Tuning a nanobody against a Nocardioides 4'-phosphopantetheinyl transferase

The surface that this nanobody covers on its target, a 4'-phosphopantetheinyl transferase from Nocardioides, is a stretch of helix and the loops around it, where exposed aromatic and aliphatic side chains lie among charged ones. All structures here are models, and every outcome reflects a computed assessment of the interface, not a measured affinity.

Target sequence: MEREQLRALADAVFREEVGAVVVARLCPRCASGGHGRPVVRVASGRAPAVSVSYAPGLIAVAWSHEGPVGVDVEAAGPPVDGIDRREWTEVEAAFKAGGAVPLSALALPPAYVGTLAGGDDAQWRIAGPGAEPS

Starting nanobody: QVQLQESGGGLVQAGGSLRLSCAASGRTDSIDVYGWFRQAPGKEREFVAAIFVENDVANYADSVKGRFTISRDNAKNTVYLQMNSLKPEDTAVYYCAAKDEDGGGPRFNYWGQGTQVTVSS

A model of the two together, with the target as the first chain:
């Protein structure tokens, strides 16, 4: 499944689970609205913090109403260039949340590893072909 | 498309310090992460430190936490590794690496040629 199709799944998850609509995507390094972090709006109240991560066949979505959030997923496998894949998901998730926040391992199908960065209120979901039980 | 050149390696006594530099050139605008890796003789290459371009958030391998600091000079397109309290087991070739925003996972796309660091007991 191509990244554009996985992105559409992520937008659907925000709509279904959060009642949120993706209204833009912001790249912190350029002004383009065609890629980057999702920006969401809700019908009432303050929009939650959100984070998205893609792996082959899988999209992970996280949100938090109380603080920053980050999520990262990867295909499971041996280390790459001396980097453990699960440990790297901790690095990426923390970065997406903007620094030092609590980290927790995601319970994912065996083909994947992943980390959630955020407080106790942070929630997450996965979608895509890889989300099905093996 | 991106070239990385390390400098600053050398011979140092245990307990000493070195600062490595990595000059980045070429099409660096798509780089998300810079990293330092090292490889000792007969061992696999291992992660040392990474820094994210967007917000300068840094991450370290457990073996170097509290002793090494990664940093960037954005104006110079240069990444540094300050290595303090060096131990003989830090002896290795140190590589600068960069990760493209399009790459998923821990794979770094661009690599320097490496600089030797030797810590004598």
């Amino acid at each position: 499944m191509e990244r554009e199709q996985l992105r559409a799944l992520a937008d659907a998850v925000f709509r279904e689970e959060v009642g949120a609509v993706v209204v833009a995507r912001l790249c912190p390094r350029c002004a383009s609205g065609g890629h980057g972090r999702p920006v969401v709006r809700v019908a009432s109240g303050r929009a939650p913090a959100v984070s998205v991560s893609y792996a082959p066949g899988l999209i992970a979505v996280a949100w938090s109403h109380e603080g920053p959030v980050g999520v990262d997923v990867e295909a499971a496998g041996p280390p790459v260039d001396g980097i453990d894949r699960r440990e790297w998901t901790e690095v990426e998730a923390a970065f997406k949340a903007g620094g030092a926040v609590p980290l927790s391992a995601l319970a994912l199908p065996p083909a994947y590893v992943g980390t959630l960065a955020g407080g106790d209120d942070a929630q997450w979901r996965i979608a895509g072909p890889g989300a099905e039980p093996s | 498309q991106v070239q990385l050149q390390e400098s600053g390696g050398g011979l140092v006594q245990a307990g000493g310090s070195l600062r490595l530099s990595c000059a980045a050139s070429g099409r660096t605008d798509s780089i998300d992460v810079y990293g330092w890796f090292r490889q000792a003789p007969g061992k696999e290459r291992e992660f040392v430190a990474a820094i994210f371009v967007e917000n300068d958030v840094a991450n370290y391998a457990d073996s170097v936490k509290g002793r090494f600091t990664i940093s960037r000079d954005n104006a110079k397109n240069t990444v540094y590794l300050q290595m303090n309290s060096l131990k003989p087991e830090d002896t290795a070739v140190y590589y600068c690496a960069a990760k493209d925003e399009d790459g998923g996972g821990p794979r770094f796309n661009y690599w320097g040629q490496g600089t030797q660091v030797t810590v004598s007991s």

Numbering is sequential along each chain and follows no antibody scheme. At the start, the binder's Phe52 in CDR2 lies across Val91, Glu92 and Phe95 of the target helix. The binder's Pro106 and Phe108 in CDR3 join its framework Phe47 against target Ile83 and Trp88. Each step alters the best design so far, and its changes are carried forward only if the prediction improves.

The first step, I31V+N55Y, underperforms in silico. In the starting design, the binder's Ile31 grazes target Arg29 and its Asn55 rests on target Phe95. The variant cannot be placed reliably on the target. A tyrosine may be too bulky beside Phe95, but the two changes cannot be judged separately.

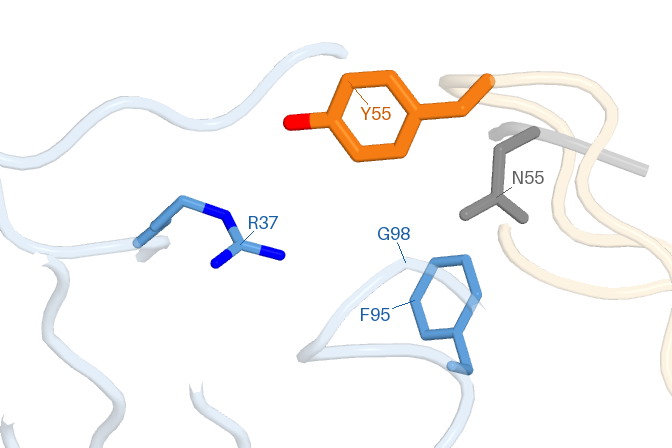
N55Y near target Arg37, Phe95 and Gly98, with the old side chain in gray, the new one in orange and target residues in blue. Throughout, dashed lines are the polar contacts of just the one model drawn; the discussion ignores those that don't recur across predictions.

F52L+N55S+G105R+F108R is strongly disfavored by the calculation. It shrinks two CDR2 side chains that meet target Phe95, and puts arginines where the binder had a backbone hydrogen bond to target Glu74 and a ring against Ile83 and Trp88. No dependable complex emerges. Burying charge against nonpolar groups is generally costly, which could be part of the reason.

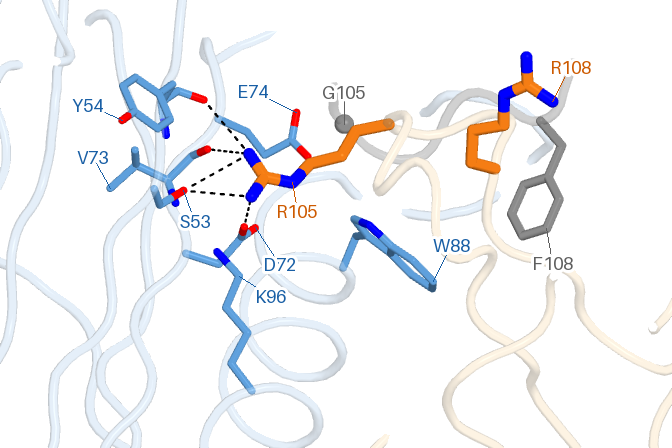
G105R and F108R among target residues including Tyr54, Glu74 and Trp88.

With S30R, predicted binding is essentially unchanged. The CDR1 serine only brushes target Arg29, and the longer arginine finds no lasting partner, so little seems to be lost or gained. The starting design stays in place.

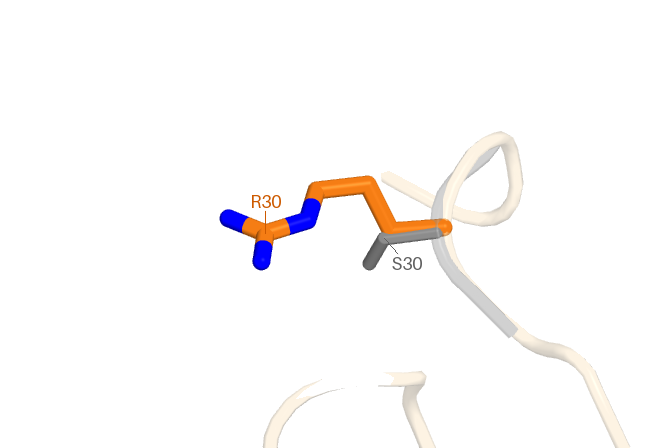
S30R, with the old binder laid onto the new pose and no target residue close enough to draw.

A50L performs about as well in silico as the starting design. Both side chains at this CDR2 position touch target Trp88. With leucine, the binder's Lys99 also meets that ring but gives up its salt bridge to target Glu92, while the binder's Phe47 and Phe108 lose contact with Trp88. The extra bulk appears to trade contacts, and alanine is retained.

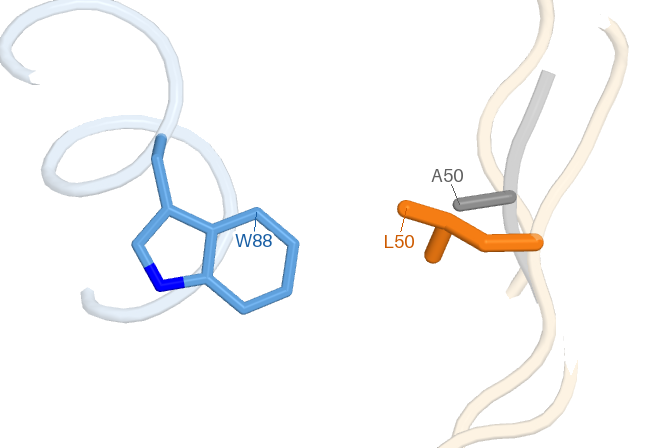
A50L beside target Trp88.

V53P is predicted to bind more tightly and becomes the best design so far. Neither residue at this CDR2 position holds a steady contact with the target. Elsewhere, the binder's Val33 comes to rest on target Trp88, and its Gly105 loses the backbone hydrogen bond to target Glu74. Proline restricts the backbone, so the benefit may come from loop shape, though the contacts do not establish this.

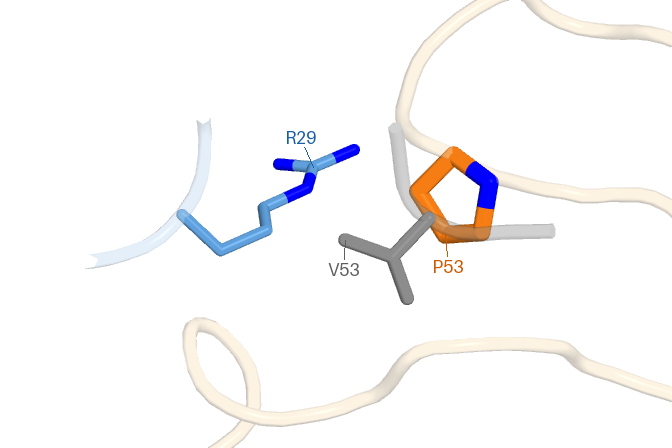
V53P near target Arg29.

F108W sharply reduces predicted binding. The binder's Phe108 sits against target Ile83 and Trp88, and with tryptophan the model finds no trustworthy placement. The larger ring may be hard to accommodate in this particular design.

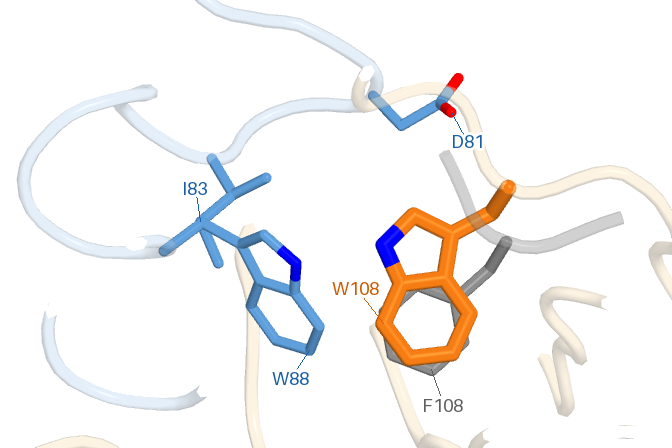
F108W with target Asp81, Ile83 and Trp88.

The calculation is indifferent to S30N, and it is not kept. Neither serine nor asparagine engages the target consistently, which, together with the arginine result, suggests that binder position 30 lies outside the working interface.

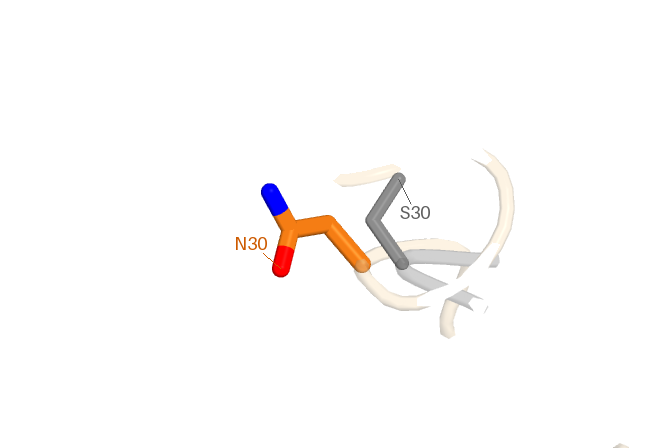
S30N, with no target residue near enough to be shown.

D32H+G104R outperforms the best design so far in silico, and both changes are carried forward. The binder's Asp32, salt-bridged to target Arg29 at the start, has no stable partner going into this step. Histidine there hydrogen-bonds to target Glu92 and lies against both Glu92 and Phe95, a sensible setting for a ring that can donate a hydrogen bond. In CDR3, Arg104 reaches target Pro56, where glycine made no regular contact. The binder's Phe47 also gains contact with target Ile83, while its Ala50 eases off Trp88. Either change, or both, could account for the gain.

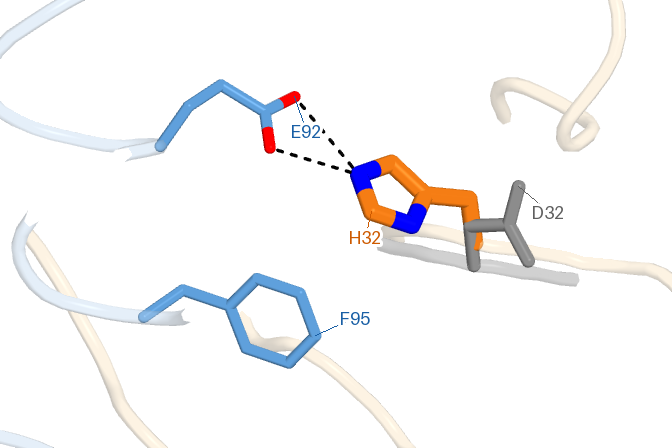
D32H beside target Glu92 and Phe95.

D29F+I31V+P53V+R104S is predicted to bind much more weakly. The binder's Phe29 loses the aspartate's faint contact with target Arg29, while positions 31 and 53 still only skim that residue. Ser104 gives up the arginine's contact with target Pro56 and just grazes Tyr54. The step removes Pro53 and Arg104, both acquired in favorable steps, which plausibly explains some of the drop.

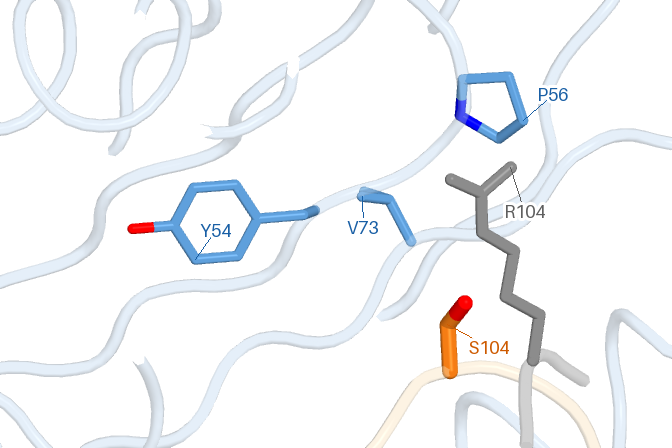
R104S with target Tyr54, Pro56 and Val73.

E101P+D102T leaves predicted binding about where it was and is not adopted. The binder's Glu101 lightly touches target Cys27, Arg29 and His35, whereas proline has no firm contact, nor does either residue at 102. The binder's Arg104 also comes near the like-charged target Arg3. These two CDR3 acids seem to contribute little.

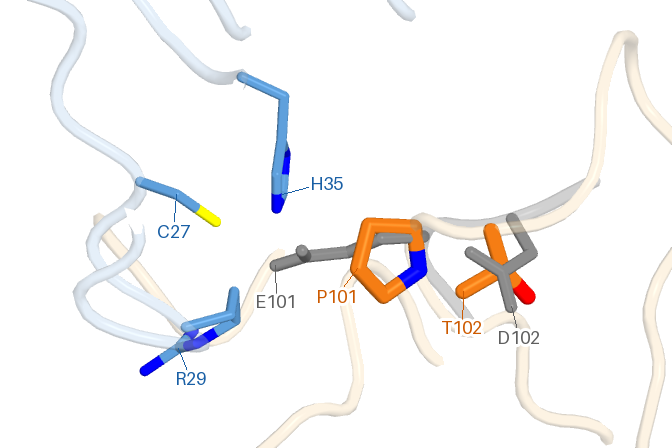
E101P and D102T near target Cys27, Arg29 and His35.

S30N+F108W is neither favored nor disfavored by the calculation. The binder's Asn30 just reaches target Arg29. Its Trp108 keeps the contacts with target Ile83 and Trp88 and adds packing and a backbone hydrogen bond to Asp81, while binder Ala50 and Phe52 settle against Trp88. The richer set of contacts brings no predicted advantage, so the pair is left behind.

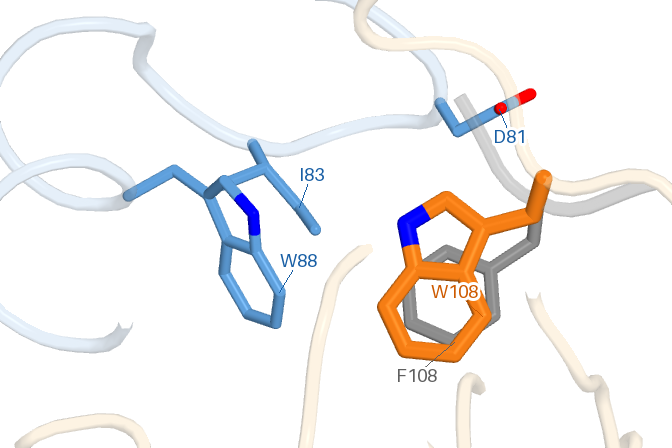
F108W beside target Asp81, Ile83 and Trp88.

I31V+P53V+G103S+R104S underperforms by a wide margin in silico. Both new valines engage target Arg29, Val31 through a backbone hydrogen bond, and the binder's Pro106 gains target Arg85. However, neither serine finds a steady partner, so the contact with target Pro56 disappears. The binder's His32 and Val33 also lose their packing against target Glu92 and Trp88, respectively. The earlier large drop with D29F shares I31V+P53V+R104S with this one, suggesting that the cause lies among those three.

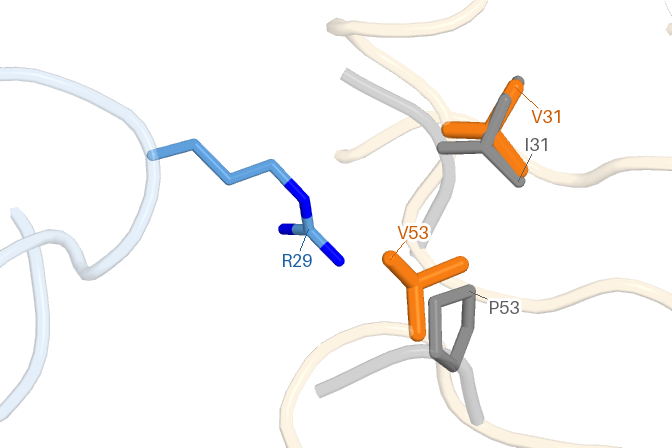
I31V and P53V with target Arg29.

Predicted binding falls steeply with T28E+A50D+G105I+R107F, and no reliable pose is found. The binder's Thr28 has no regular contact to lose, but its Ala50 and Gly105 border target Trp88 and its Arg107 leans on target Val80. A carboxylate beside the tryptophan, or a branched side chain in place of glycine, could each be disruptive.

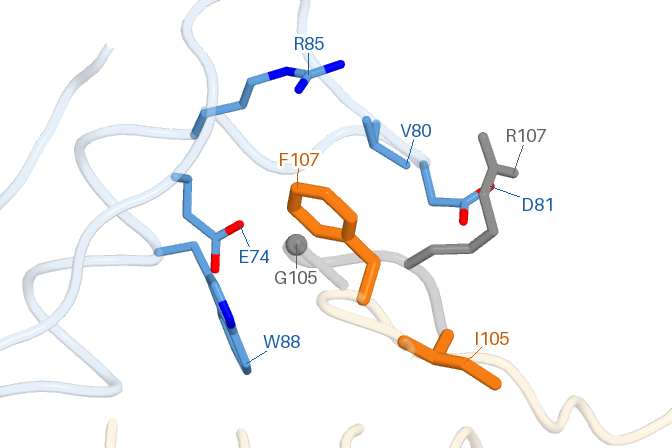
R107F and G105I among target Glu74, Val80, Asp81, Arg85 and Trp88.

F108W alone, now in the design carrying His32 and Arg104, leaves predicted binding about the same. The tryptophan again adds target Asp81 to its contacts with Ile83 and Trp88, and binder Ala50 and Phe52 again meet Trp88. Phenylalanine stays. The same change was strongly disfavored before D32H+G104R, so a substitution's predicted effect can depend on the rest of the binder.

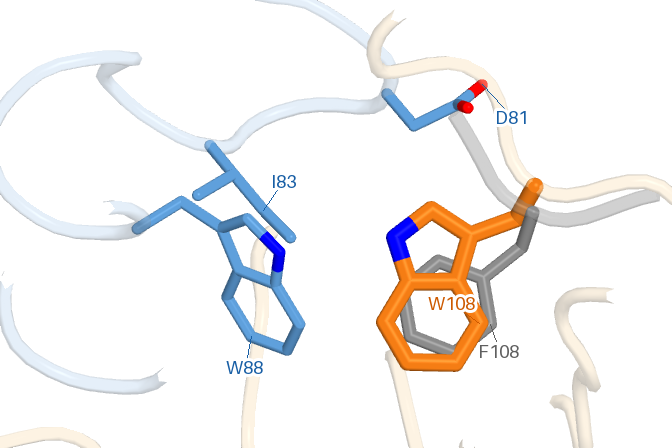
F108W and the neighboring target residues Asp81, Ile83 and Trp88.

The calculation heavily disfavors F52W+G105L+P106D+F108Y and yields no credible complex. The step enlarges two binder rings that rest on the target helix, adds bulk near target Glu74, and puts an acid where Pro106 touched target Val80, Ile83 and Trp88. Crowding and buried charge are both possible causes.

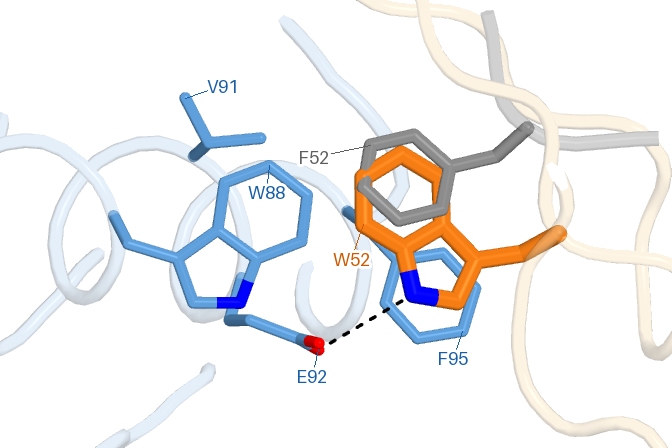
F52W with target Trp88, Val91, Glu92 and Phe95.

Predicted binding is improved by E101P+D102T+G103S+G105S, which becomes the best design so far. The new binder residues at 101 to 103 make no sustained contact, but Ser105 hydrogen-bonds to target Glu74, which glycine only brushed. The binder's Arg107 gains a salt bridge to target Asp81 and its Ala50 returns to Trp88, while its Phe47 leaves Ile83. Since E101P+D102T was neutral alone, the serines probably matter. A small hydroxyl group beside the target's carboxylate is an appealing explanation, though no variant isolates it.

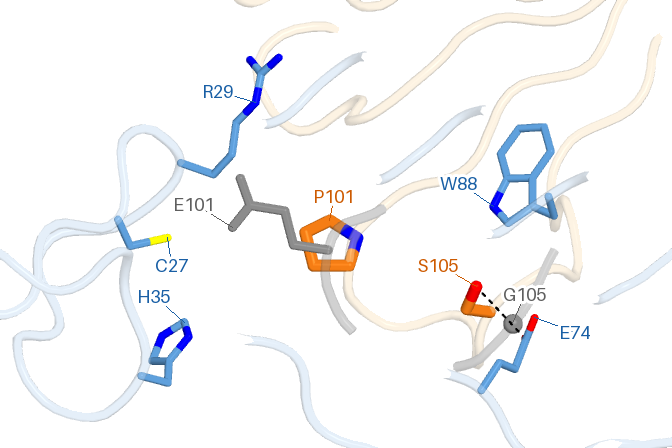
G105S and E101P with target Cys27, Arg29, His35, Glu74 and Trp88.

D29W+R107V is predicted to bind far more weakly, and its position on the target is uncertain. The binder's Asp29 has only a glancing contact with target Arg29, whereas its Arg107 lies along target Val80 and pairs with Asp81. Valine cannot supply that charge, a likely cost, although the bulky tryptophan may also contribute.

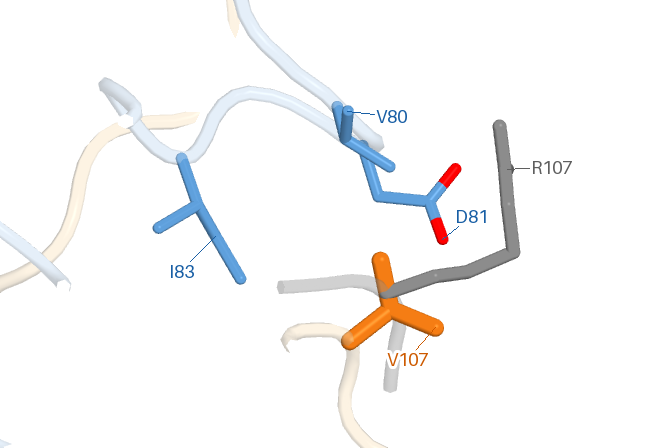
R107V near target Val80, Asp81 and Ile83.

I31T+F52Y+S105Y+P106F greatly underperforms in silico, with no convincing bound structure. It alters the binder's Ile31, whose backbone bonds to target Arg29, and adds a hydroxyl to its Phe52 on the target helix. It also puts large rings where the compact Ser105 and Pro106 met target Glu74 and the patch around Trp88. That part of CDR3 may lack the room.

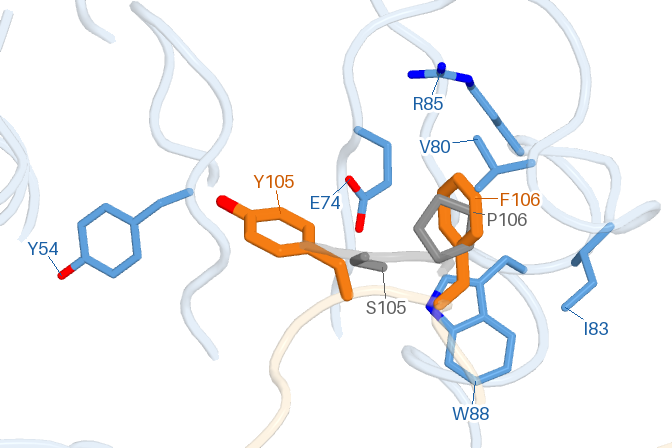
P106F and S105Y among target residues including Glu74, Val80, Ile83 and Trp88.

The best design overall carries D32H+V53P+E101P+D102T+G103S+G104R+G105S. It far outperforms the starting nanobody in silico, and its interface is predicted with confidence.

Final sequence: QVQLQESGGGLVQAGGSLRLSCAASGRTDSIHVYGWFRQAPGKEREFVAAIFPENDVANYADSVKGRFTISRDNAKNTVYLQMNSLKPEDTAVYYCAAKDPTSRSPRFNYWGQGTQVTVSS

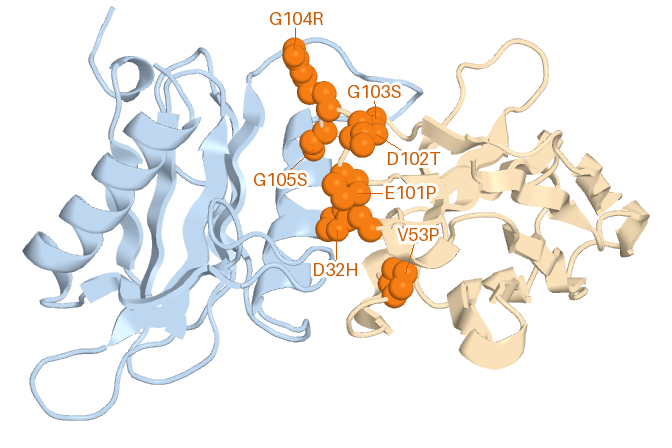
The whole final complex, with the target in pale blue, the binder in pale orange and side chains that differ from the start as orange spheres.

The predictions favor a binder that covers the target's nonpolar residues with closely fitting side chains. The binder's Val33, Phe37, Phe47, Ala50, Pro106 and Phe108 surround target Ile83 and Trp88, while its Phe52 and CDR2 neighbors cover target Val91 and Phe95. Around this core, the favored design gives the target's acids polar partners: His32 for Glu92, a small Ser105 for Glu74, and a positive Arg107 for Asp81. Proline at binder position 53 is the only change favored on its own, and the support for Arg104 and the others comes from combinations.

The predictions disfavor combinations that put charge at binder positions 50, 106 or 108, place a large side chain at 105, replace Phe52, Pro106 or Arg107, or remove Pro53 and Arg104 together, though the individual costs are unresolved. Simply enlarging the core at 50 or 108 brings no predicted gain, and neither does either change tried at the outlying position 30.